The target was a bacterial DUF1059 domain-containing protein, and the binder was an antibody Fv.

Target sequence: MARQYIDCREFPSDSRCTVAISADSQEELMEAAVQHAVAVHGAKDTLEFREEVRRSMHAGTPPLKVA

Starting Fv: VH: EVQLQQSGTVLARPGASVKMSCKASGYGSTDFFAHWVKQRPGQGLEWIGTIYVPSGRTSYNQKFKGKAKLTAVTSASTAYMEVSSLTNEDSAVYYCTRRVSFGLNGFAYWGQGTSVTVSS VL: DVLMTQTPLSLPVSLGDQASISCRSSQSLQNSYGFNYLEWYLQKPGQSPKLLIYKGSNRFSGVPDRFSGSGSGTDFTLKISRVEAEDLGVYYCFQDADGYTFGGGTKLEIK

The site comprised a helix end (Val38 to His41), the following loop (Gly42 to Lys44), a second helix (Leu47 to Ser56), and nearby Ile6, Phe11, Ser13 and Asp14. Antibody residues carry H: (heavy) or L: (light) and are numbered sequentially along each chain; target residues have no prefix. All structures and binding outcomes were computed, not measured. Each trial mutated the parent, the best design so far.

Trial 1 changed L:Tyr37 to Ala and L:Lys55 to Tyr. Both original residues hydrogen-bonded to the Gly42 backbone, and the tyrosine also bonded to Ala43 and lay against Lys44. Predicted affinity trailed the parent's. No reliable pose emerged; alanine cannot replace the tyrosine's hydrogen bonds, but neither mutation was tested alone.

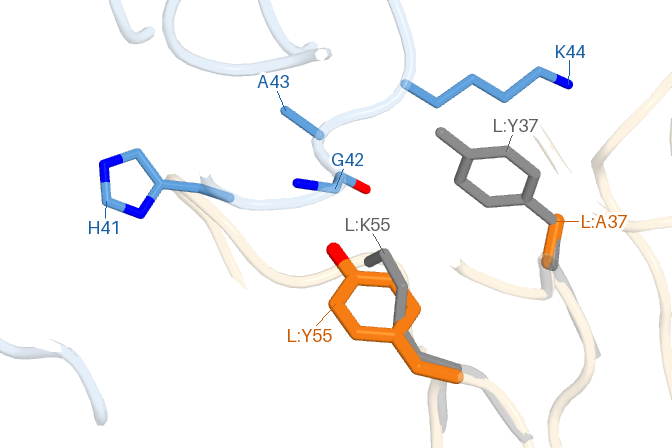
L:Tyr37 to Ala and L:Lys55 to Tyr, overlaid on the parent's pose near His41 to Lys44, with old side chains gray, new ones orange and target residues blue. Only one of the repeated predictions is pictured each time, with dashes for its possible hydrogen bonds; the description keeps to bonds found in a majority of the models.

Trial 2 combined H:Arg99 to Phe, L:Asn31 to Asp and framework L:Tyr54 to Leu. The arginine grazed Glu48, the tyrosine grazed Asp14, and the asparagine had no lasting contact. The variant was predicted to be an inferior binder. Its placement was uncertain, and such faint original contacts explained little.

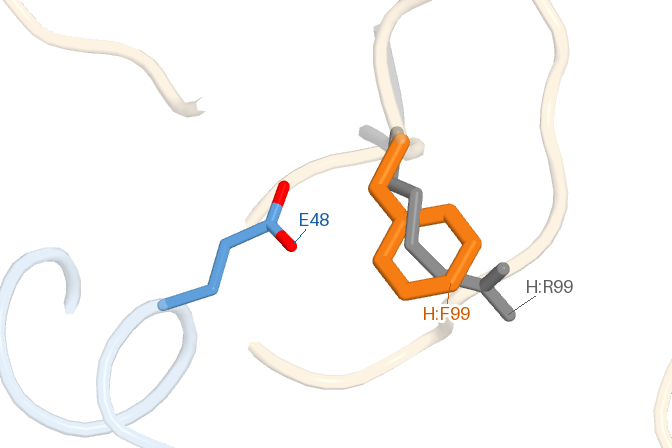
H:Arg99 to Phe, overlaid on the parent's pose near Glu48.

Trial 3 changed L:Phe35, which rested on Val40, His41 and Gly42, to Glu. The target was expected to be held more weakly. No dependable pose was found, perhaps because a flexible, charged side chain could not replace the flat ring.

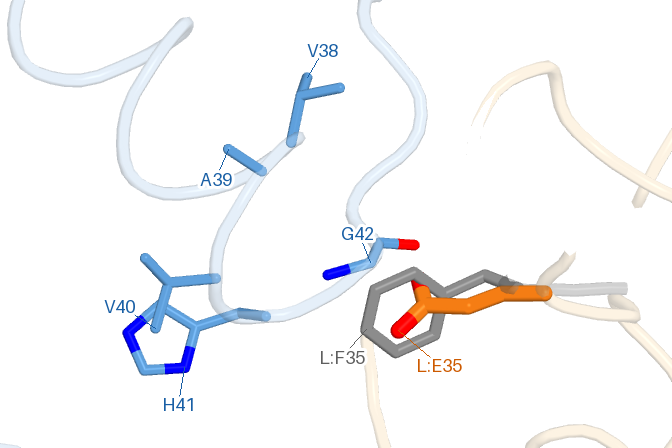
L:Phe35 to Glu beside Val38 to Gly42.

Trial 4 changed H:Phe102 to Tyr in CDR-H3, where it packed against Phe11, Phe49, Glu52, Val53 and Ser56. Computed affinity roughly equalled the parent's. Tyrosine reached Cys8 and Ala37 but lost Ser56 and a backbone hydrogen bond to Glu52, suggesting an even trade in this largely hydrophobic pocket.

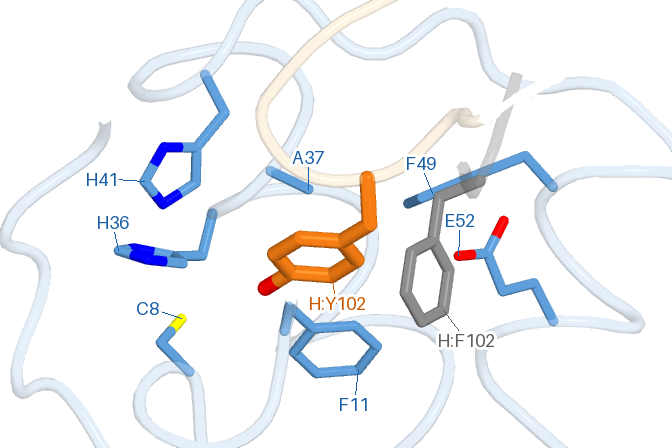
H:Phe102 to Tyr among Cys8, Phe11, Ala37, Phe49 and Glu52.

Trial 5 changed L:Phe35, lying over Val40 to Gly42, to Ile. The prediction placed this binder below the parent. Its pose was unresolved. Since isoleucine is also nonpolar, hydrophobicity alone seemed insufficient here.

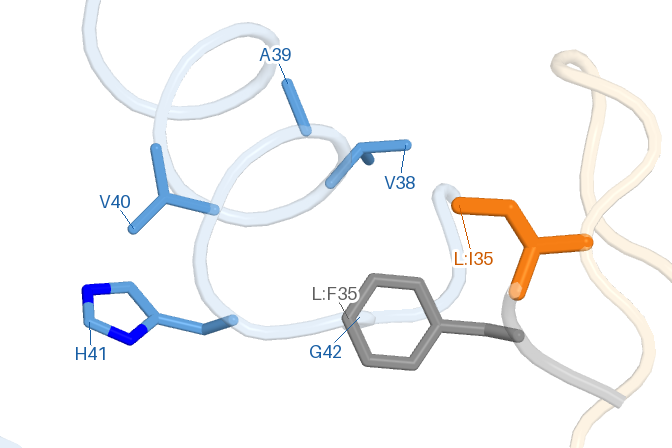
L:Phe35 to Ile beside Val38 to Gly42.

Trial 6 changed L:Asn31, which had no persistent target contact, to Thr. The target was predicted to be held about equally tightly. Threonine also stayed unengaged, which probably explained the tolerance.

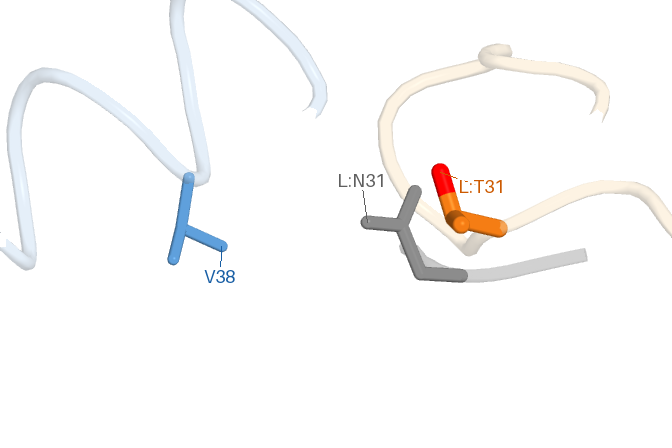
L:Asn31 to Thr near Val38.

Trial 7 changed L:Phe35, on the same Val40 to Gly42 patch, to Tyr. Modelled affinity about matched the parent's. Tyrosine kept the packing on His41 and Gly42 and hydrogen-bonded to the Ala39 and Val40 backbone. The aromatic ring appeared to matter more than those added bonds. The starting design remained the parent.

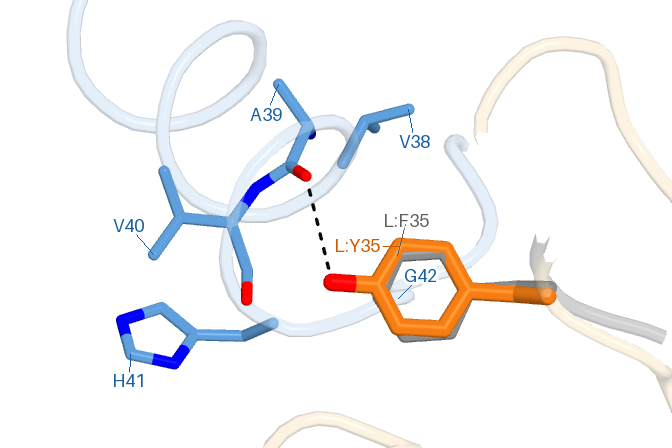
L:Phe35 to Tyr beside Val38 to Gly42.

Trial 8 paired H:Tyr52 to Phe with L:Lys55 to Tyr. The old tyrosine hydrogen-bonded to Glu51, and the lysine to the Gly42 backbone. The pair was predicted to make a superior binder and was carried forward. H:Phe52 packed on Glu48 and Glu51, while L:Tyr55 lay against His41 and bonded to the His41 and Gly42 backbone. H:Arg57 also gained a salt bridge to Glu48. Either mutation could have helped, but the result suggested that losing L:Tyr37 had been the problem in trial 1.

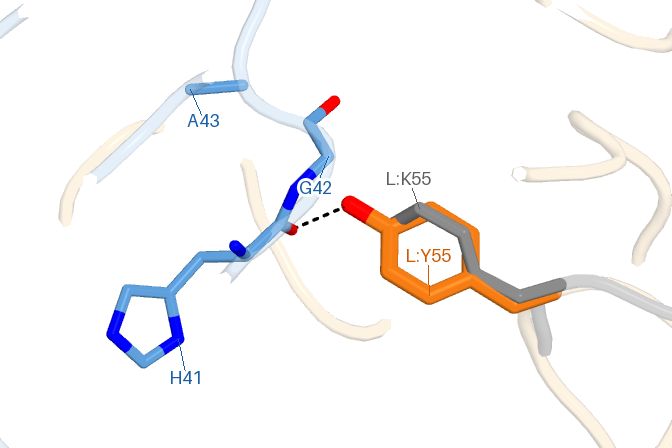
L:Lys55 to Tyr near His41, Gly42 and Ala43, with the parent overlaid on the new pose.

Trial 9 combined H:Asp31 to Ser, H:Arg57 to Glu and H:Ser101 to Leu. The aspartate and arginine formed salt bridges with Arg55 and Glu48, respectively; the serine brushed Phe11, Pro12 and Glu52. The target was expected to be held more tightly, and this variant became the parent. The pose shifted. H:Leu101 packed on Glu48, Phe49 and Glu52, H:Ser31 hydrogen-bonded to Glu51 and Arg55, H:Tyr27 engaged Arg55, and H:Glu57 merely grazed Leu47. New packing and hydrogen bonds plausibly outweighed the lost salt bridges, though no single mutation could be credited.

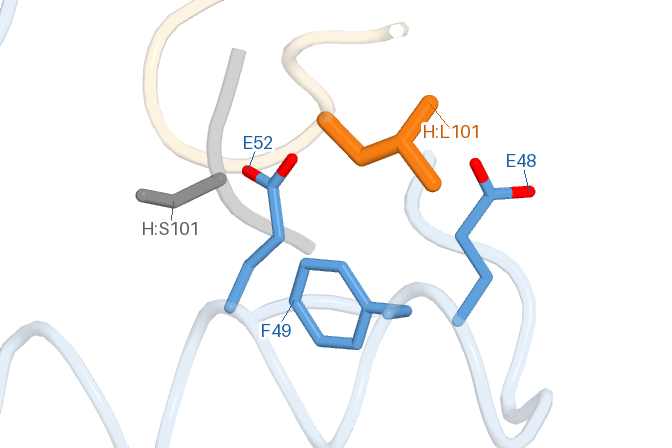
H:Ser101 to Leu near Glu48, Phe49 and Glu52, with the parent overlaid on the new pose.

Trial 10 changed H:Pro54, then without a stable target contact, to Lys. Predicted affinity exceeded the parent's, and the mutation was kept. Lysine touched Glu51 only lightly, but attraction to this acidic helix face may have contributed.

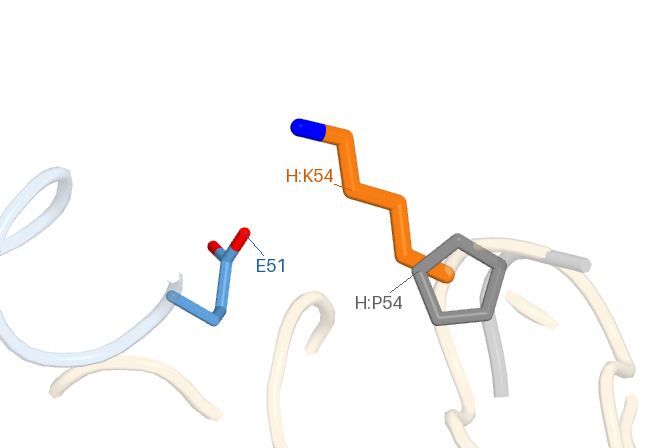
H:Pro54 to Lys near Glu51.

Trial 11 changed H:Phe102 to Leu. The ring then contacted Ile6, Phe11, Phe49, Glu52, Val53 and Ser56. The modelled binder surpassed the parent and replaced it. Leucine gave up Ile6 and Ser56 but retained the other packing and the backbone hydrogen bond to Glu52. A smaller hydrophobe may have fitted more comfortably, although the contacts alone did not explain the gain.

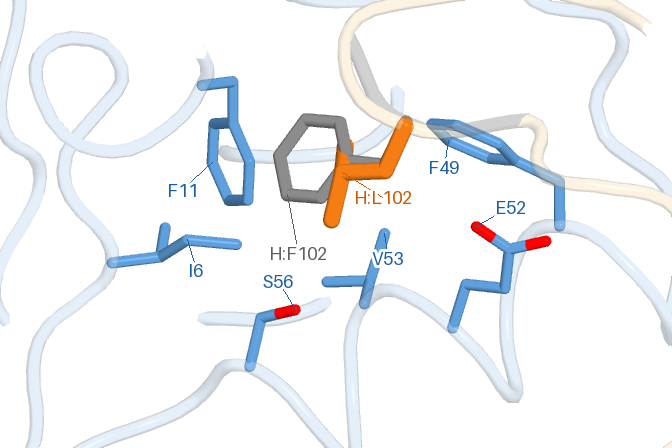
H:Phe102 to Leu among Ile6, Phe11, Phe49, Glu52, Val53 and Ser56.

Trial 12 changed L:Tyr54, which skimmed Ser13, to Gln. A weaker hold was predicted. Glutamine made no consistent contact. So small a loss hardly explained the outcome; the ring may have supported neighboring antibody loops.

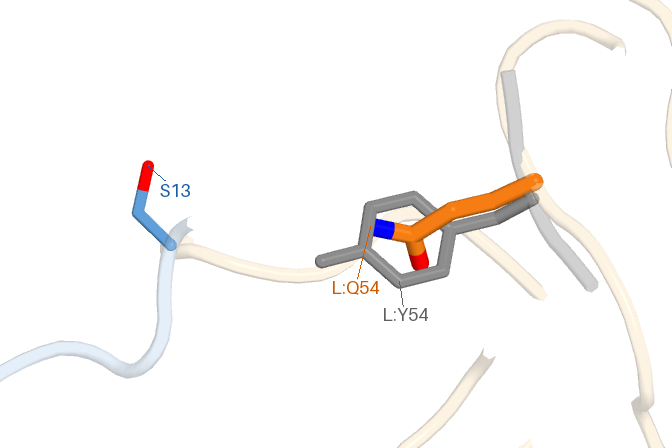
L:Tyr54 to Gln near Ser13.

Trial 13 changed L:Tyr33, which lay against Val38 and Ala39, to Phe. Computed affinity stayed about level with the parent's. Phenylalanine retained only the Ala39 contact, suggesting that the hydroxyl contributed little on this nonpolar patch.

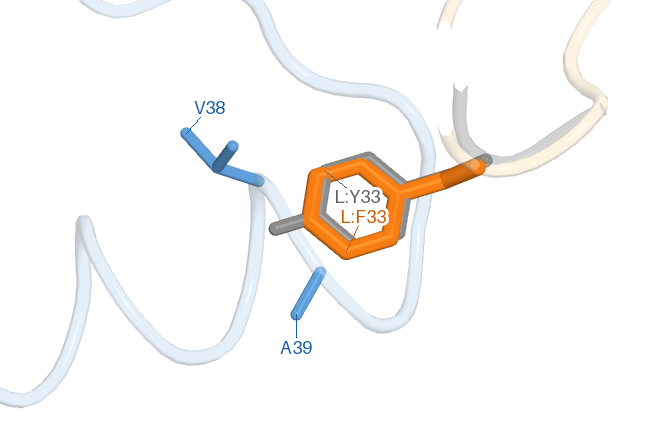
L:Tyr33 to Phe beside Val38 and Ala39.

Trial 14 changed H:Gly103 to Glu and H:Leu104 to Asn. The glycine's backbone hydrogen-bonded to Ser13, which the leucine brushed. The binder was predicted to be inferior to the parent. Neither replacement engaged the target, and backbone hydrogen bonds linking H:Tyr27 and H:Ser31 to Arg55 disappeared. Losing glycine's flexibility, or adding an acid near Asp14, might have displaced the loop.

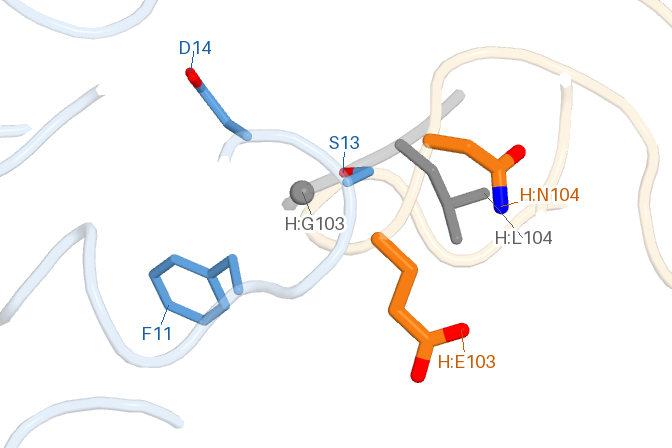
H:Gly103 to Glu and H:Leu104 to Asn near Phe11, Ser13 and Asp14.

Trial 15 changed L:Tyr37, which bonded to the Gly42 backbone and packed on Gly42 and Lys44, to His. The expected hold was about as tight as the parent's. Histidine preserved the hydrogen bond and the Lys44 contact, so another ring able to donate a hydrogen bond apparently sufficed.

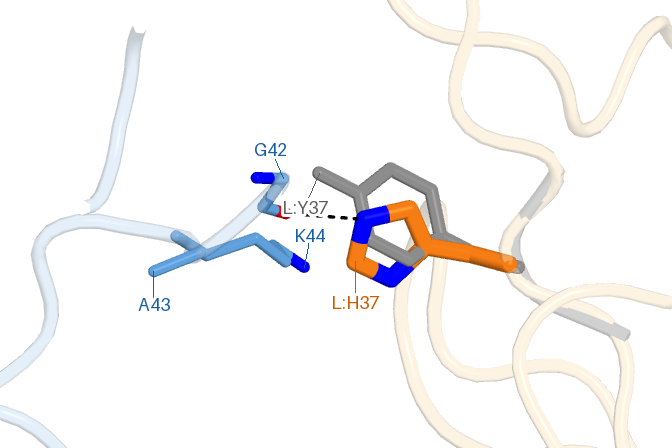
L:Tyr37 to His beside Gly42, Ala43 and Lys44.

Trial 16 changed H:Leu104, in marginal contact with Ser13, to Gly. Predicted affinity was about the same as the parent's. Glycine made no lasting contact. The leucine thus seemed dispensable, pointing toward H:Gly103 as the sensitive position in trial 14 without proving it.

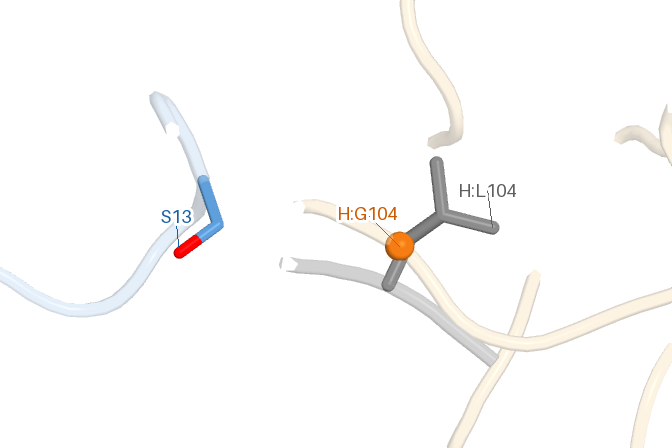
H:Leu104 to Gly near Ser13.

Trial 17 combined H:Tyr27 to Trp, H:Phe33 to Trp and L:Tyr55 to Leu. H:Tyr27 packed on and bonded to Arg55, H:Phe33 covered Leu47 and Glu48, and L:Tyr55 packed on and bonded to His41 and Gly42. The predicted binder was far inferior to the parent. H:Trp27 lost the hydrogen bond, H:Trp33 lost Leu47 while gaining a backbone bond to Glu48, and L:Leu55 only grazed its partners. Hydrogen bonds from H:Ser31 to Arg55 and H:His35 to Glu48 also vanished. Added bulk and missing hydroxyls could both have been responsible.

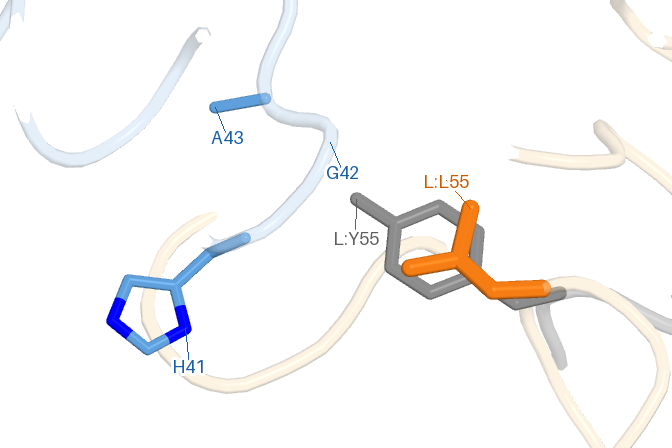
L:Tyr55 to Leu beside His41, Gly42 and Ala43.

The best design was that of trial 11, with a confidently modelled interface and far better predicted binding than the start. It carried H:Asp31 to Ser, H:Tyr52 to Phe, H:Pro54 to Lys, H:Arg57 to Glu, H:Ser101 to Leu, H:Phe102 to Leu and L:Lys55 to Tyr.

Final Fv: VH: EVQLQQSGTVLARPGASVKMSCKASGYGSTSFFAHWVKQRPGQGLEWIGTIFVKSGETSYNQKFKGKAKLTAVTSASTAYMEVSSLTNEDSAVYYCTRRVLLGLNGFAYWGQGTSVTVSS VL: DVLMTQTPLSLPVSLGDQASISCRSSQSLQNSYGFNYLEWYLQKPGQSPKLLIYYGSNRFSGVPDRFSGSGSGTDFTLKISRVEAEDLGVYYCFQDADGYTFGGGTKLEIK

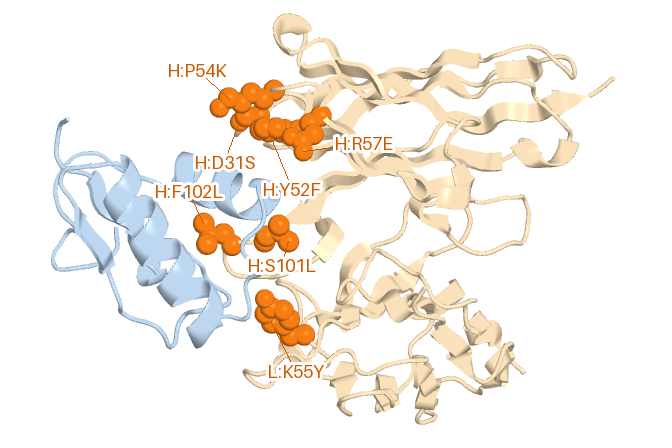
The final complex, with the target pale blue, the binder pale orange and mutated side chains as orange spheres.

Along the second helix, the predictions favored leucines at H:101 and H:102 against the surface around Phe49, and phenylalanines at H:33 and H:52 over Leu47. Polar partners surrounded them: H:His35 for Glu48, H:Tyr27 and H:Ser31 for Arg55, and H:Lys54, which formed a salt bridge with Glu51 in the final model despite lying near Arg54. Across Val38 to Lys44, they favored aromatic rings at L:33 and L:35, and rings that hydrogen-bond to the target backbone at L:37 (Tyr or His) and L:55 (Tyr). L:Asn31 and H:Leu104 tolerated substitution. The predictions argued against removing the ring at L:35 or L:54 and, less certainly because those mutations came in groups, against alanine at L:37, leucine at L:55, tryptophan at H:27 or H:33, and replacing H:Gly103.